Designing an antibody Fv against glycerol dehydratase

How can an antibody grip a surface that is both greasy and positively charged? This site on glycerol dehydratase from Eubacteriales, built mostly of loops, mixes valine, leucine, methionine and proline with arginine and lysine. A binder has to cover the nonpolar groups while leaving the charges with either water or a polar partner. All structures and binding effects described here are computed, and none is measured.

Target sequence: MIRNKPSIHLYHNAGDDKLIKEICAGMEEEGVPFEISAYTDSNVDSLCYEASKTSVLGVGIGIIDYLVAIQMSPLPKGKNLFQVNHPTSIQARLLGMNAARAVKRMPFKPI

Starting Fv: VH: EVQLVESGGGLVQPGGSLRLSCAASGFTFSDYNMSWVRQAPGKGLEWVSLIWYDGSTNYADSVKGRFIISRDNSKNTLYLQMNSLRAEDTAVYYCARDYPPGPSNVWGQGTTVTVSS VL: DIQLTQSPSFLSASVGDRVTITCRASQGNALWLAWYQQKPGKAPKLLIYGAEYLQSGVPSRFSGSGSGTEFKLTISSLQPEDFATYYCQQDSSGSRYTFGQGTRLEIK

The two are predicted to dock like this:
């Protein structure tokens, strides 16, 4: 165990614990590892962009309070796969599933 | 510099076996999904097999049950074991590194397999 | 599996022309739609990913567009080095690649 497992990175500033848990459950359901880190940046586009760049899987999630954005590293900053403010629990689960589906290059589920 | 170098191609009789290798350098091999893609003479590209960073595998129907993709992360090497070869398997075989996530962004130069009596 | 059909299969054009190659998918997904260039005797080279984003090092005369089930590769001013076969490609069900049949572009 000499190297971090490849994972989706989730960077958040004051992200809601229940929201994060549901997003992570979506990624777990799709079988893709994730890592969570707290930040103080107030720009969700910056958070998800940086998360996508530090992720060797090339997918990052940014959360500020209840605003969620998903970024894929080939895309320009600000060109998110998804951005949802105050997602329901069902939407949060789907966001996590779709982040994992981006890694697996699978069709997204409608959010 | 990122490089992929295939080897192990050659002439083989129908029903025979051959093992292709792809040596990777310039990147952390274990982090990437890897693919084999082939191209028969004068024909288009045909995907053969994919192996994921976690070792999971997928195969085209035309090769399932006959070809085995594998990887050795300690040697930075991708393999394709080809068994029960047929004339229609004659092609140039490329290994490719998949863009995370996305399409294949690095390709080797290919190795030629000829299946002929 | 997703079927990809390119049109035309063969195209002859002059240096300086604007050329367009179309890829139609039985089920489209722009995010996973890519374009490759292959010159004779060489490996394919990635040009466009995500239907519209230019791969690093690719000349800006190449562009991609499209959504739904129809995608296009455009060369705005054809150069002699653009003689090649072009393939579209889409990931099918997250674990299988599908390539179009190819478009051979020849310079008059």
């Amino acid at each position: 165990m000499i190297r971090n497992k490849p994972s989706i990175h989730l960077y958040h500033n004051a992200g809601d614990d229940k929201l994060i848990k549901e997003i992570c459950a979506g990624m777990e359901e799709e079988g893709v590892p994730f890592e969570i880190s707290a930040y103080t940046d107030s720009n969700v586009d910056s958070l998800c962009y940086e998360a996508s760049k530090t992720s060797v899987l090339g997918v990052g999630i940014g959360i500020i309070d209840y605003l969620v954005a998903i970024q894929m590293s080939p895309l320009p900053k600000g060109k998110n796969l998804f951005q949802v403010n105050h997602p329901t629990s069902i939407q949060a689960r789907l966001l996590g599933m779709n982040a994992a589906r981006a890694v697996k290059r699978m069709p997204f589920k409608p959010i | 510099e990122v490089q992929l170098v295939e080897s192990g191609g050659g002439l083989v009789q129908p029903g025979g076996s051959l093992r292709l290798s792809c040596a990777a350098s310039g990147f952390t091999f274990s982090d990437y999904n890897m693919s084999w893609v082939r191209q028969a003479p004068g024909k288009g590209l045909e995907w053969v097999s994919l192996i994921w960073y976690d070792g999971s595998t997928n195969y085209a129907d035309s090769v399932k049950g006959r070809f085995i993709i594998s990887r050795d992360n300690s040697k930075n090497t991708l393999y394709l074991q080809m068994n029960s070869l047929r004339a229609e398997d004659t092609a140039v075989y490329y290994c490719a590194r998949d863009y995370p996530p996305g399409p294949s962004n690095v390709w080797g130069q290919g190795t030629t397999v000829t299946v002929s009596s | 599996d997703i079927q990809l059909t390119q049109s035309p299969s063969f195209l002859s054009a002059s240096v300086g022309d604007r050329v367009t190659i179309t890829c139609r998918a039985s089920q489209g997904n722009a995010l996973w739609l890519a374009w490759y260039q292959q010159k004779p005797g060489k490996a394919p080279k990635l040009l466009i990913y995500g239907a519209e984003y230019l791969q690093s090092g690719v000349p800006s005369r190449f562009s991609g567009s499209g959504s739904g089930t129809e995608f296009k590769l455009t060369i705005s001013s054809l150069q002699p080095e653009d003689f090649a076969t072009y393939y579209c490609q889409q990931d099918s069900s997250g674990s299988r690649y599908t390539f179009g049949q190819g478009t051979r572009l020849e310079i008059k």

Binder residues carry the label VH or VL, and numbering runs sequentially along each chain rather than following an antibody scheme. Each candidate is compared with the parent sequence, the best design up to that point.

What happens on mutating VL aspartate 91 to serine, in CDR-L3?

Prediction: Predicted affinity decreases. VL Asp91 lies against the target's Arg105 and forms a salt bridge with it. The serine candidate has no reliable modelled pose, but losing the negative charge is a plausible cause. The parent sequence stays.

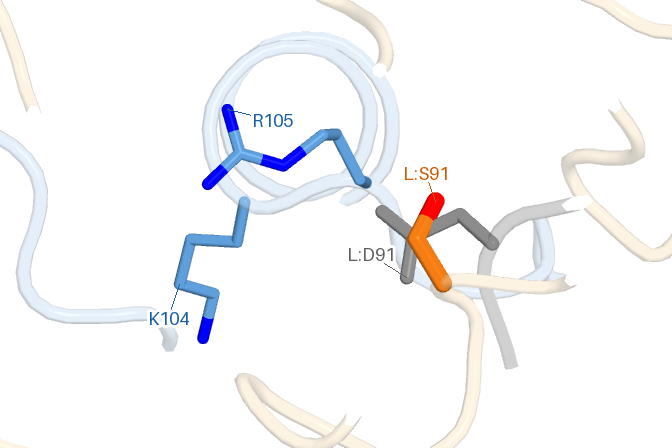
VL aspartate 91 (old side chain, gray) to serine (new side chain, orange), with target Lys104 and Arg105 (blue). The close-ups each come from a single predicted structure, whose polar contacts are dashed; a bond that most other predictions lack is treated as absent in the text.

What about VL aspartate 91 to tryptophan together with VL tyrosine 97 to phenylalanine, both in CDR-L3?

Prediction: The pair is predicted to impair binding and is dropped. It removes both the carboxylate that pairs with target Arg105 and the hydroxyl of VL Tyr97, a residue that hydrogen-bonds to the same arginine. The new arrangement is uncertain, and neither mutation can be blamed alone.

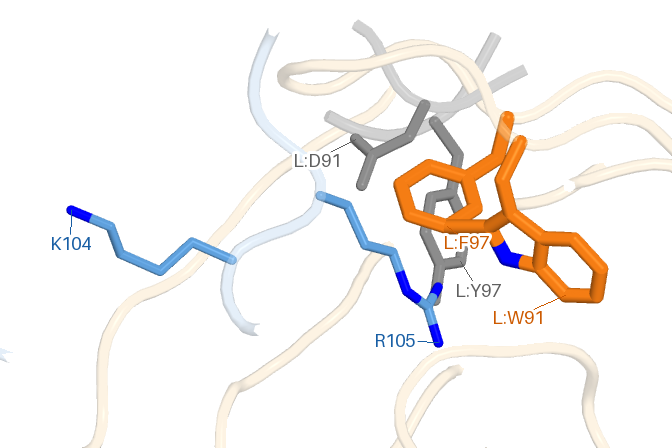
VL aspartate 91 to tryptophan and VL tyrosine 97 to phenylalanine, with target Lys104 and Arg105.

How does CDR-H3 respond to VH tyrosine 99 to valine plus VH asparagine 105 to aspartate?

Prediction: This combination is predicted to be damaging and is set aside. VH Tyr99 rests on target Pro74, while VH Asn105 has no lasting contact. Aromatic rings stack well on proline, so valine may be a poor substitute, though the pose is unresolved and the added charge could also matter.

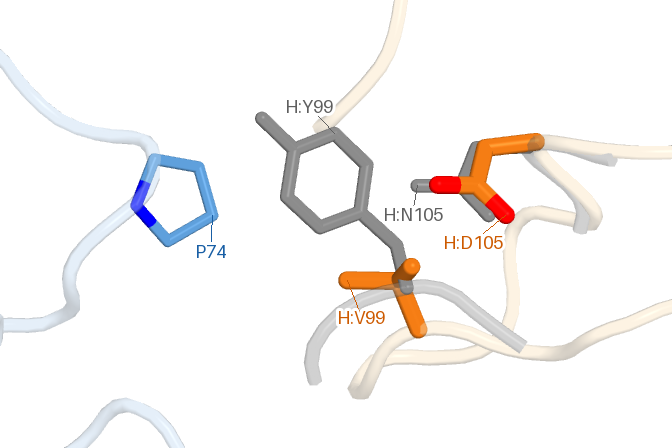
VH tyrosine 99 to valine and VH asparagine 105 to aspartate, overlaid on the parent pose with target Pro74.

What follows from VH asparagine 33 to tyrosine, in CDR-H1?

Prediction: Predicted affinity decreases, so asparagine stays. VH Asn33 only grazes target Arg105. The candidate cannot be placed with confidence, and so faint a contact does not explain the loss.

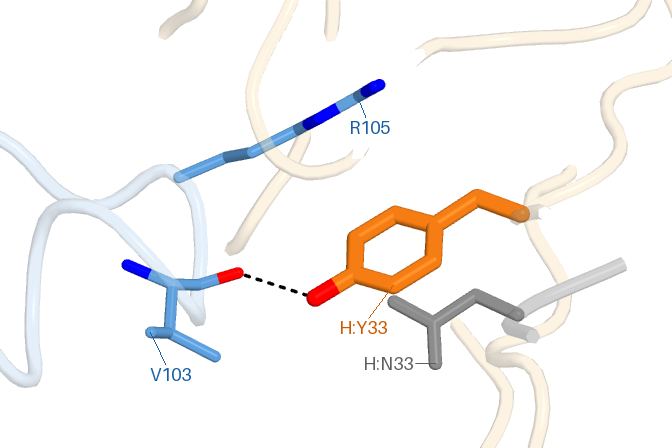
VH asparagine 33 to tyrosine, with target Val103 and Arg105.

How does VL aspartate 91 to asparagine fare?

Prediction: It is predicted to impair binding and is not kept. Asparagine has nearly the shape of aspartate but cannot form the salt bridge to target Arg105. Although no dependable pose emerges, this comparison suggests that the charge itself matters, consistent with the serine and tryptophan candidates.

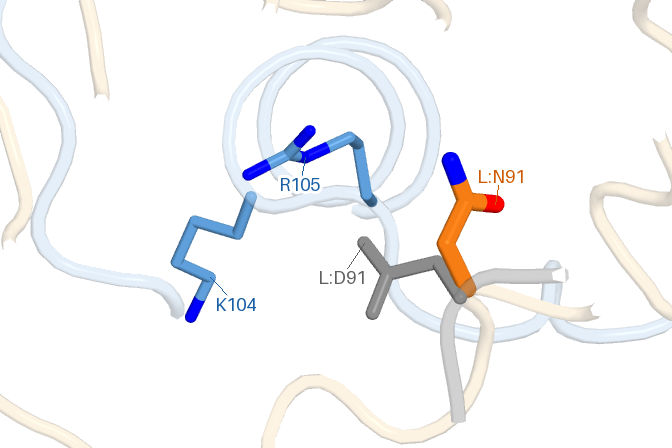
VL aspartate 91 to asparagine, with target Lys104 and Arg105.

What is the effect of VH proline 100 to tryptophan, in CDR-H3?

Prediction: Predicted affinity falls, and proline remains. VH Pro100 sits against target Leu57 and makes a backbone hydrogen bond to target Ser73. A bulky residue without proline's backbone restraint may reshape the loop, but the candidate's placement is uncertain.

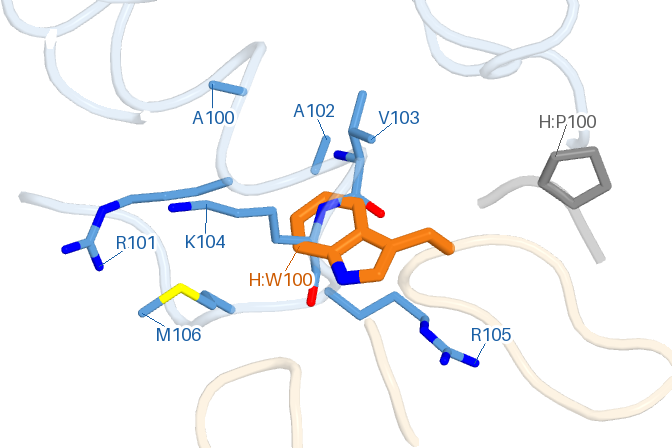
VH proline 100 to tryptophan, overlaid on the parent pose with target Ala100 through Met106.

In CDR-H2, what comes of VH tyrosine 53 to serine?

Prediction: The mutation is predicted to be damaging and is discarded. VH Tyr53 covers the target's Pro6 and Leu57. There is no trustworthy pose for the candidate, but serine is probably too small and polar to shield this hydrophobic pair.

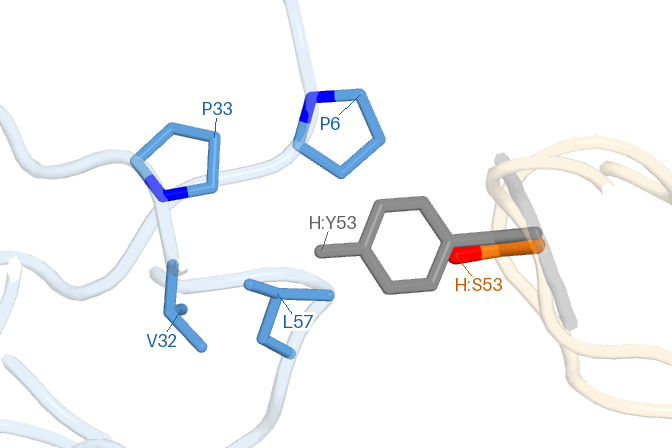
VH tyrosine 53 to serine, overlaid on the parent pose with target Pro6, Val32, Pro33 and Leu57.

What if VH aspartate 31 to glutamate, in CDR-H1, is combined with VL asparagine 29 to glycine, in CDR-L1?

Prediction: Predicted affinity decreases, and neither is retained. VH Asp31 forms a salt bridge with target Arg3 and touches target Val56, while VL Asn29 just brushes target Pro107. The longer acid might fit less well, or glycine might loosen its loop; with the pose unsettled, either remains possible.

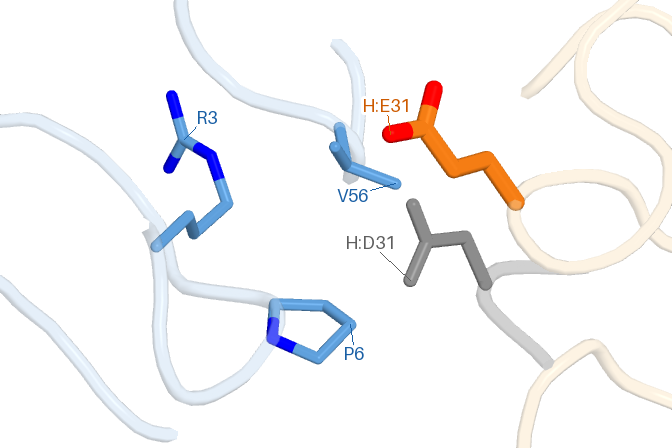
VH aspartate 31 to glutamate, with target Arg3, Pro6 and Val56.

What does VH tryptophan 52 to aspartate do in CDR-H2?

Prediction: It is predicted to impair binding, so tryptophan stays. VH Trp52 lies against target Lys104. An acid could in principle pair with lysine, yet no convincing complex results. Lysine also has a long hydrocarbon stem, which a broad ring may suit better.

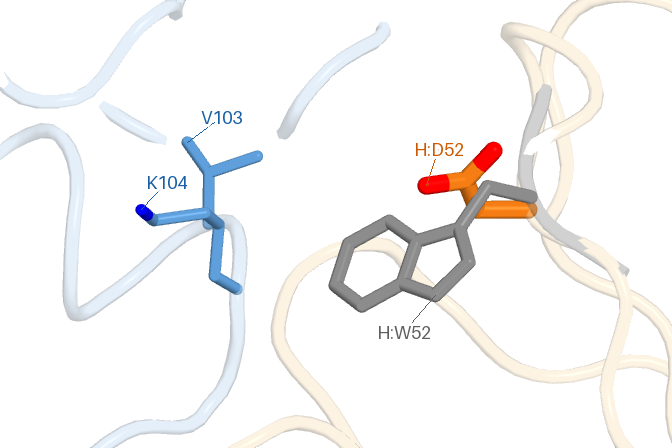
VH tryptophan 52 to aspartate, overlaid on the parent pose with target Val103 and Lys104.

How does CDR-H1 respond to VH serine 30 to leucine?

Prediction: Predicted affinity increases, and this candidate becomes the parent sequence. VH Ser30 hydrogen-bonds to target Arg3, whereas leucine packs against it. With VH Asp31 already supplying a countercharge, nonpolar contact with the arginine may be worth more than serine's hydrogen bond.

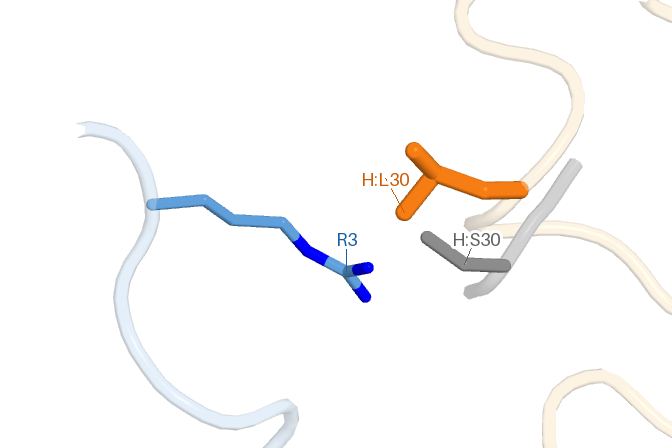
VH serine 30 to leucine, with target Arg3.

What happens with VH asparagine 33 to alanine?

Prediction: Predicted affinity decreases sharply, and the mutation is dropped. Again the slight touch of VH Asn33 on target Arg105 offers little explanation, and the new pose is unreliable. Since both a larger and a smaller residue lose, asparagine may help to organize the binder's own loops.

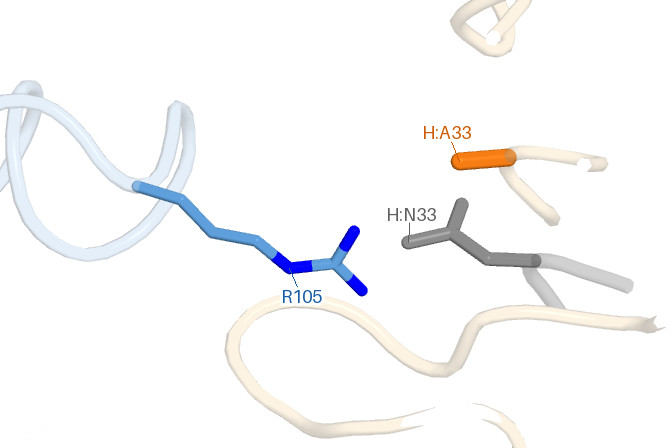
VH asparagine 33 to alanine, with target Arg105.

What about VL glycine 94 to arginine, in CDR-L3?

Prediction: This is predicted to be severely damaging, so glycine remains. VL Gly94 and target Arg105 share a hydrogen bond between their backbones. A long cationic side chain might distort the loop or repel the target's basic residues, though no firm pose is available to check this.

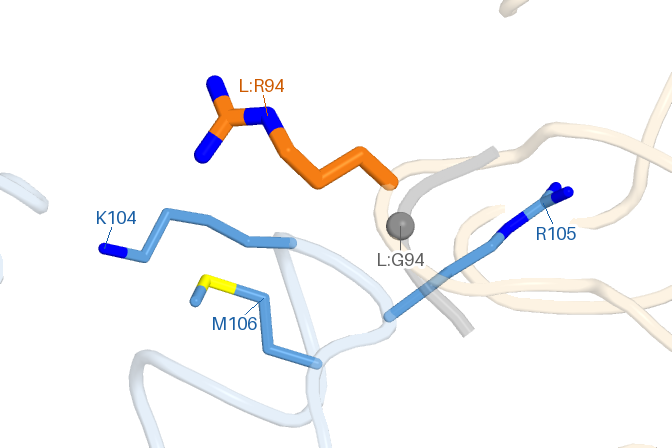
VL glycine 94 to arginine, with target Lys104, Arg105 and Met106.

In the same loop, what comes of VL tyrosine 97 to arginine?

Prediction: It is predicted to improve binding greatly, giving a new parent sequence. The hydrogen bond and packing of VL Tyr97 with target Arg105 give way to two positive charges close together, normally an unfavorable arrangement. Elsewhere, VH Pro101 gains contact with target Val103 and VL Trp32 gains a hydrogen bond to the backbone of target Met106, while VL Gly94 loses its backbone bond to target Arg105. This resettling may outweigh the repulsion, but the local contact does not explain the gain.

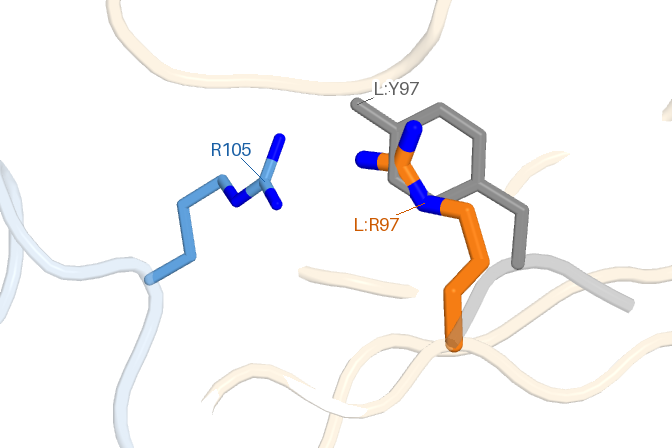
VL tyrosine 97 to arginine, with target Arg105.

What follows from VL tyrosine 49 to phenylalanine, in the framework, with VL glutamine 55 to glutamate, in CDR-L2?

Prediction: The pair is predicted to be advantageous, and both enter the parent sequence. VL Phe49 keeps the ring contact with target Pro74 but gives up tyrosine's hydrogen bond to that residue's backbone. VL position 55 has no persistent contact before or after. The hydrogen bond appears dispensable, and extra negative charge may suit this basic site, but neither mutation is tested alone.

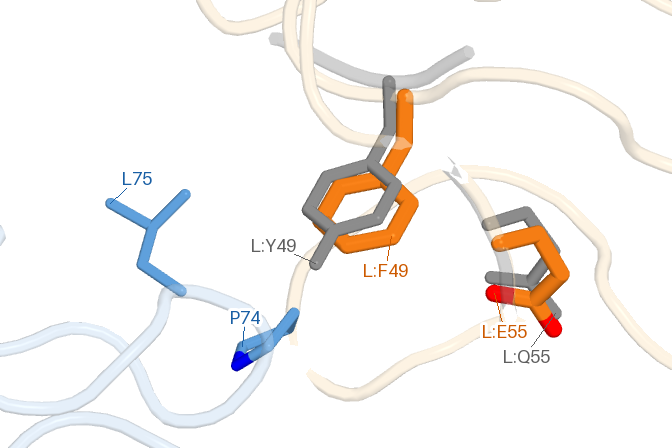
VL tyrosine 49 to phenylalanine and VL glutamine 55 to glutamate, with target Pro74 and Leu75.

How does CDR-H3 take VH tyrosine 99 to glutamine plus VH glycine 102 to phenylalanine?

Prediction: Predicted affinity decreases steeply, and both are rejected. VH Gln99 loses tyrosine's contact with target Pro74 and only skims target Arg105. VH Phe102 keeps the backbone hydrogen bond to that arginine and adds packing against target Met72, Ser73 and Pro74, but VH Pro100 loses its bond to target Ser73. The new contacts may come at the expense of the loop's fit, with either mutation potentially responsible.

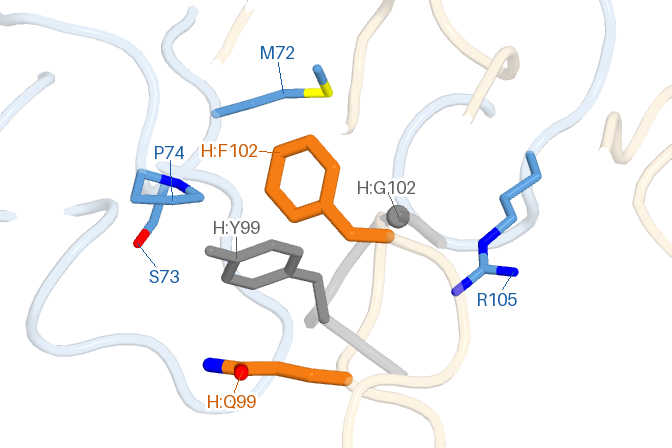
VH tyrosine 99 to glutamine and VH glycine 102 to phenylalanine, with target Met72, Ser73, Pro74 and Arg105.

What is the effect of VH leucine 30 to phenylalanine alongside VH tryptophan 52 to arginine?

Prediction: Together they are predicted to impair binding strongly, and the parent sequence stands. In it, VH Leu30 touches target Met1 and Arg3 and makes a backbone hydrogen bond to the latter; phenylalanine retains only the Arg3 packing. VH Arg52 loses tryptophan's hold on target Lys104, although VH Pro100 regains a contact with target Leu57 that the parent sequence now lacks. Loss of the tryptophan ring would fit the earlier aspartate result, but both mutations may contribute.

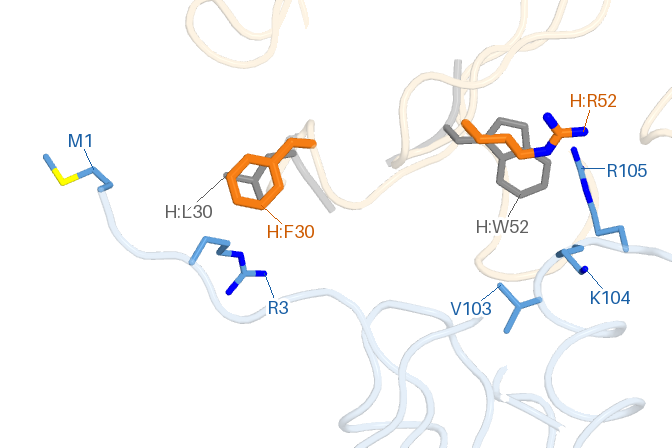
VH leucine 30 to phenylalanine and VH tryptophan 52 to arginine, with target Met1, Arg3 and Val103 through Arg105.

What does VH glycine 102 to glutamate do?

Prediction: It is predicted to be highly damaging and is not adopted. The backbone hydrogen bond to target Arg105 survives, but no salt bridge forms. New contacts join VH Tyr99 to target Gly58, VH Pro101 to target Pro74, and VL Trp32 to target Phe108. However, VH Pro101 leaves target Val59 and Ala102, and VH Pro100 loses its bond to target Ser73. Both candidates that replace this glycine lose that bond, suggesting that a large side chain here displaces the loop.

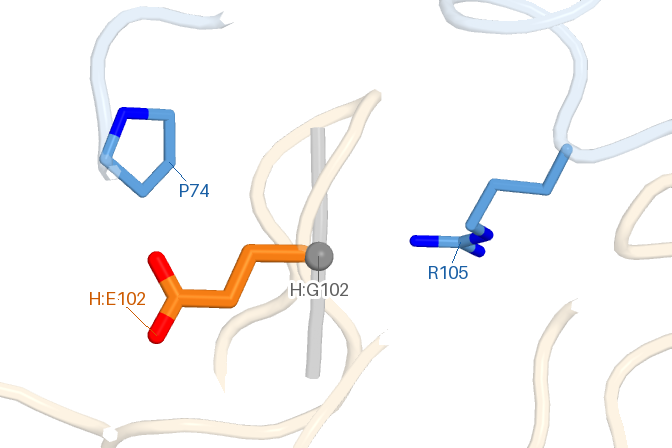
VH glycine 102 to glutamate, with target Pro74 and Arg105.

The best design overall carries VH serine 30 to leucine, VL tyrosine 49 to phenylalanine, VL glutamine 55 to glutamate and VL tyrosine 97 to arginine. Its predicted binding is far better than that of the starting Fv, and its interface is modelled with confidence.

Final Fv: VH: EVQLVESGGGLVQPGGSLRLSCAASGFTFLDYNMSWVRQAPGKGLEWVSLIWYDGSTNYADSVKGRFIISRDNSKNTLYLQMNSLRAEDTAVYYCARDYPPGPSNVWGQGTTVTVSS VL: DIQLTQSPSFLSASVGDRVTITCRASQGNALWLAWYQQKPGKAPKLLIFGAEYLESGVPSRFSGSGSGTEFKLTISSLQPEDFATYYCQQDSSGSRRTFGQGTRLEIK

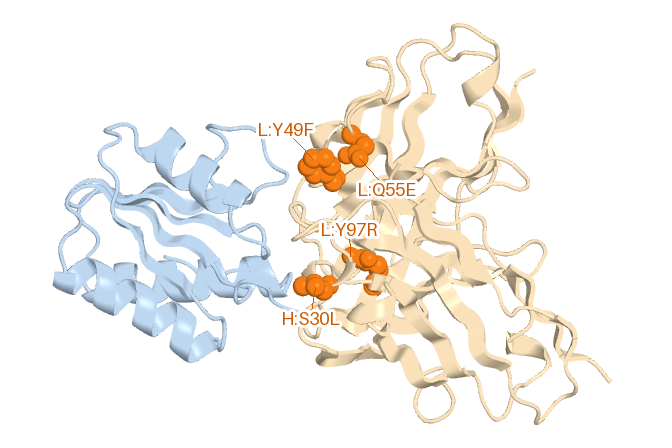
The final complex, with the target pale blue, the binder pale orange and the side chains that differ from the start as orange spheres.

What, then, does this target want? The predictions favor short acids opposite its arginines: VL Asp91 and VH Asp98 at target Arg105, and VH Asp31 at target Arg3, with nonpolar VH Leu30 alongside. They favor aromatic cover from VH Trp52 on target Lys104, VH Tyr53 on target Pro6 and Leu57, and VH Tyr99 and VL Phe49 on target Pro74. VH Pro100 and Gly102 supply backbone hydrogen bonds on either side of VH Pro101, which meets a hydrophobic patch. That proline and VL Leu31, Trp32 and Tyr53 provide modelled packing, though no mutation tests them.

The predictions also favor VH Asn33 and VL Arg97, for reasons their direct contacts leave unclear. They argue against neutralizing VL Asp91, trading the VH aromatic rings for small or charged groups, and putting large side chains at VH Pro100, VH Gly102 or VL Gly94. Even on this basic surface, an added acid is not expected to help if it costs a well-placed ring or disturbs the fit of CDR-H3.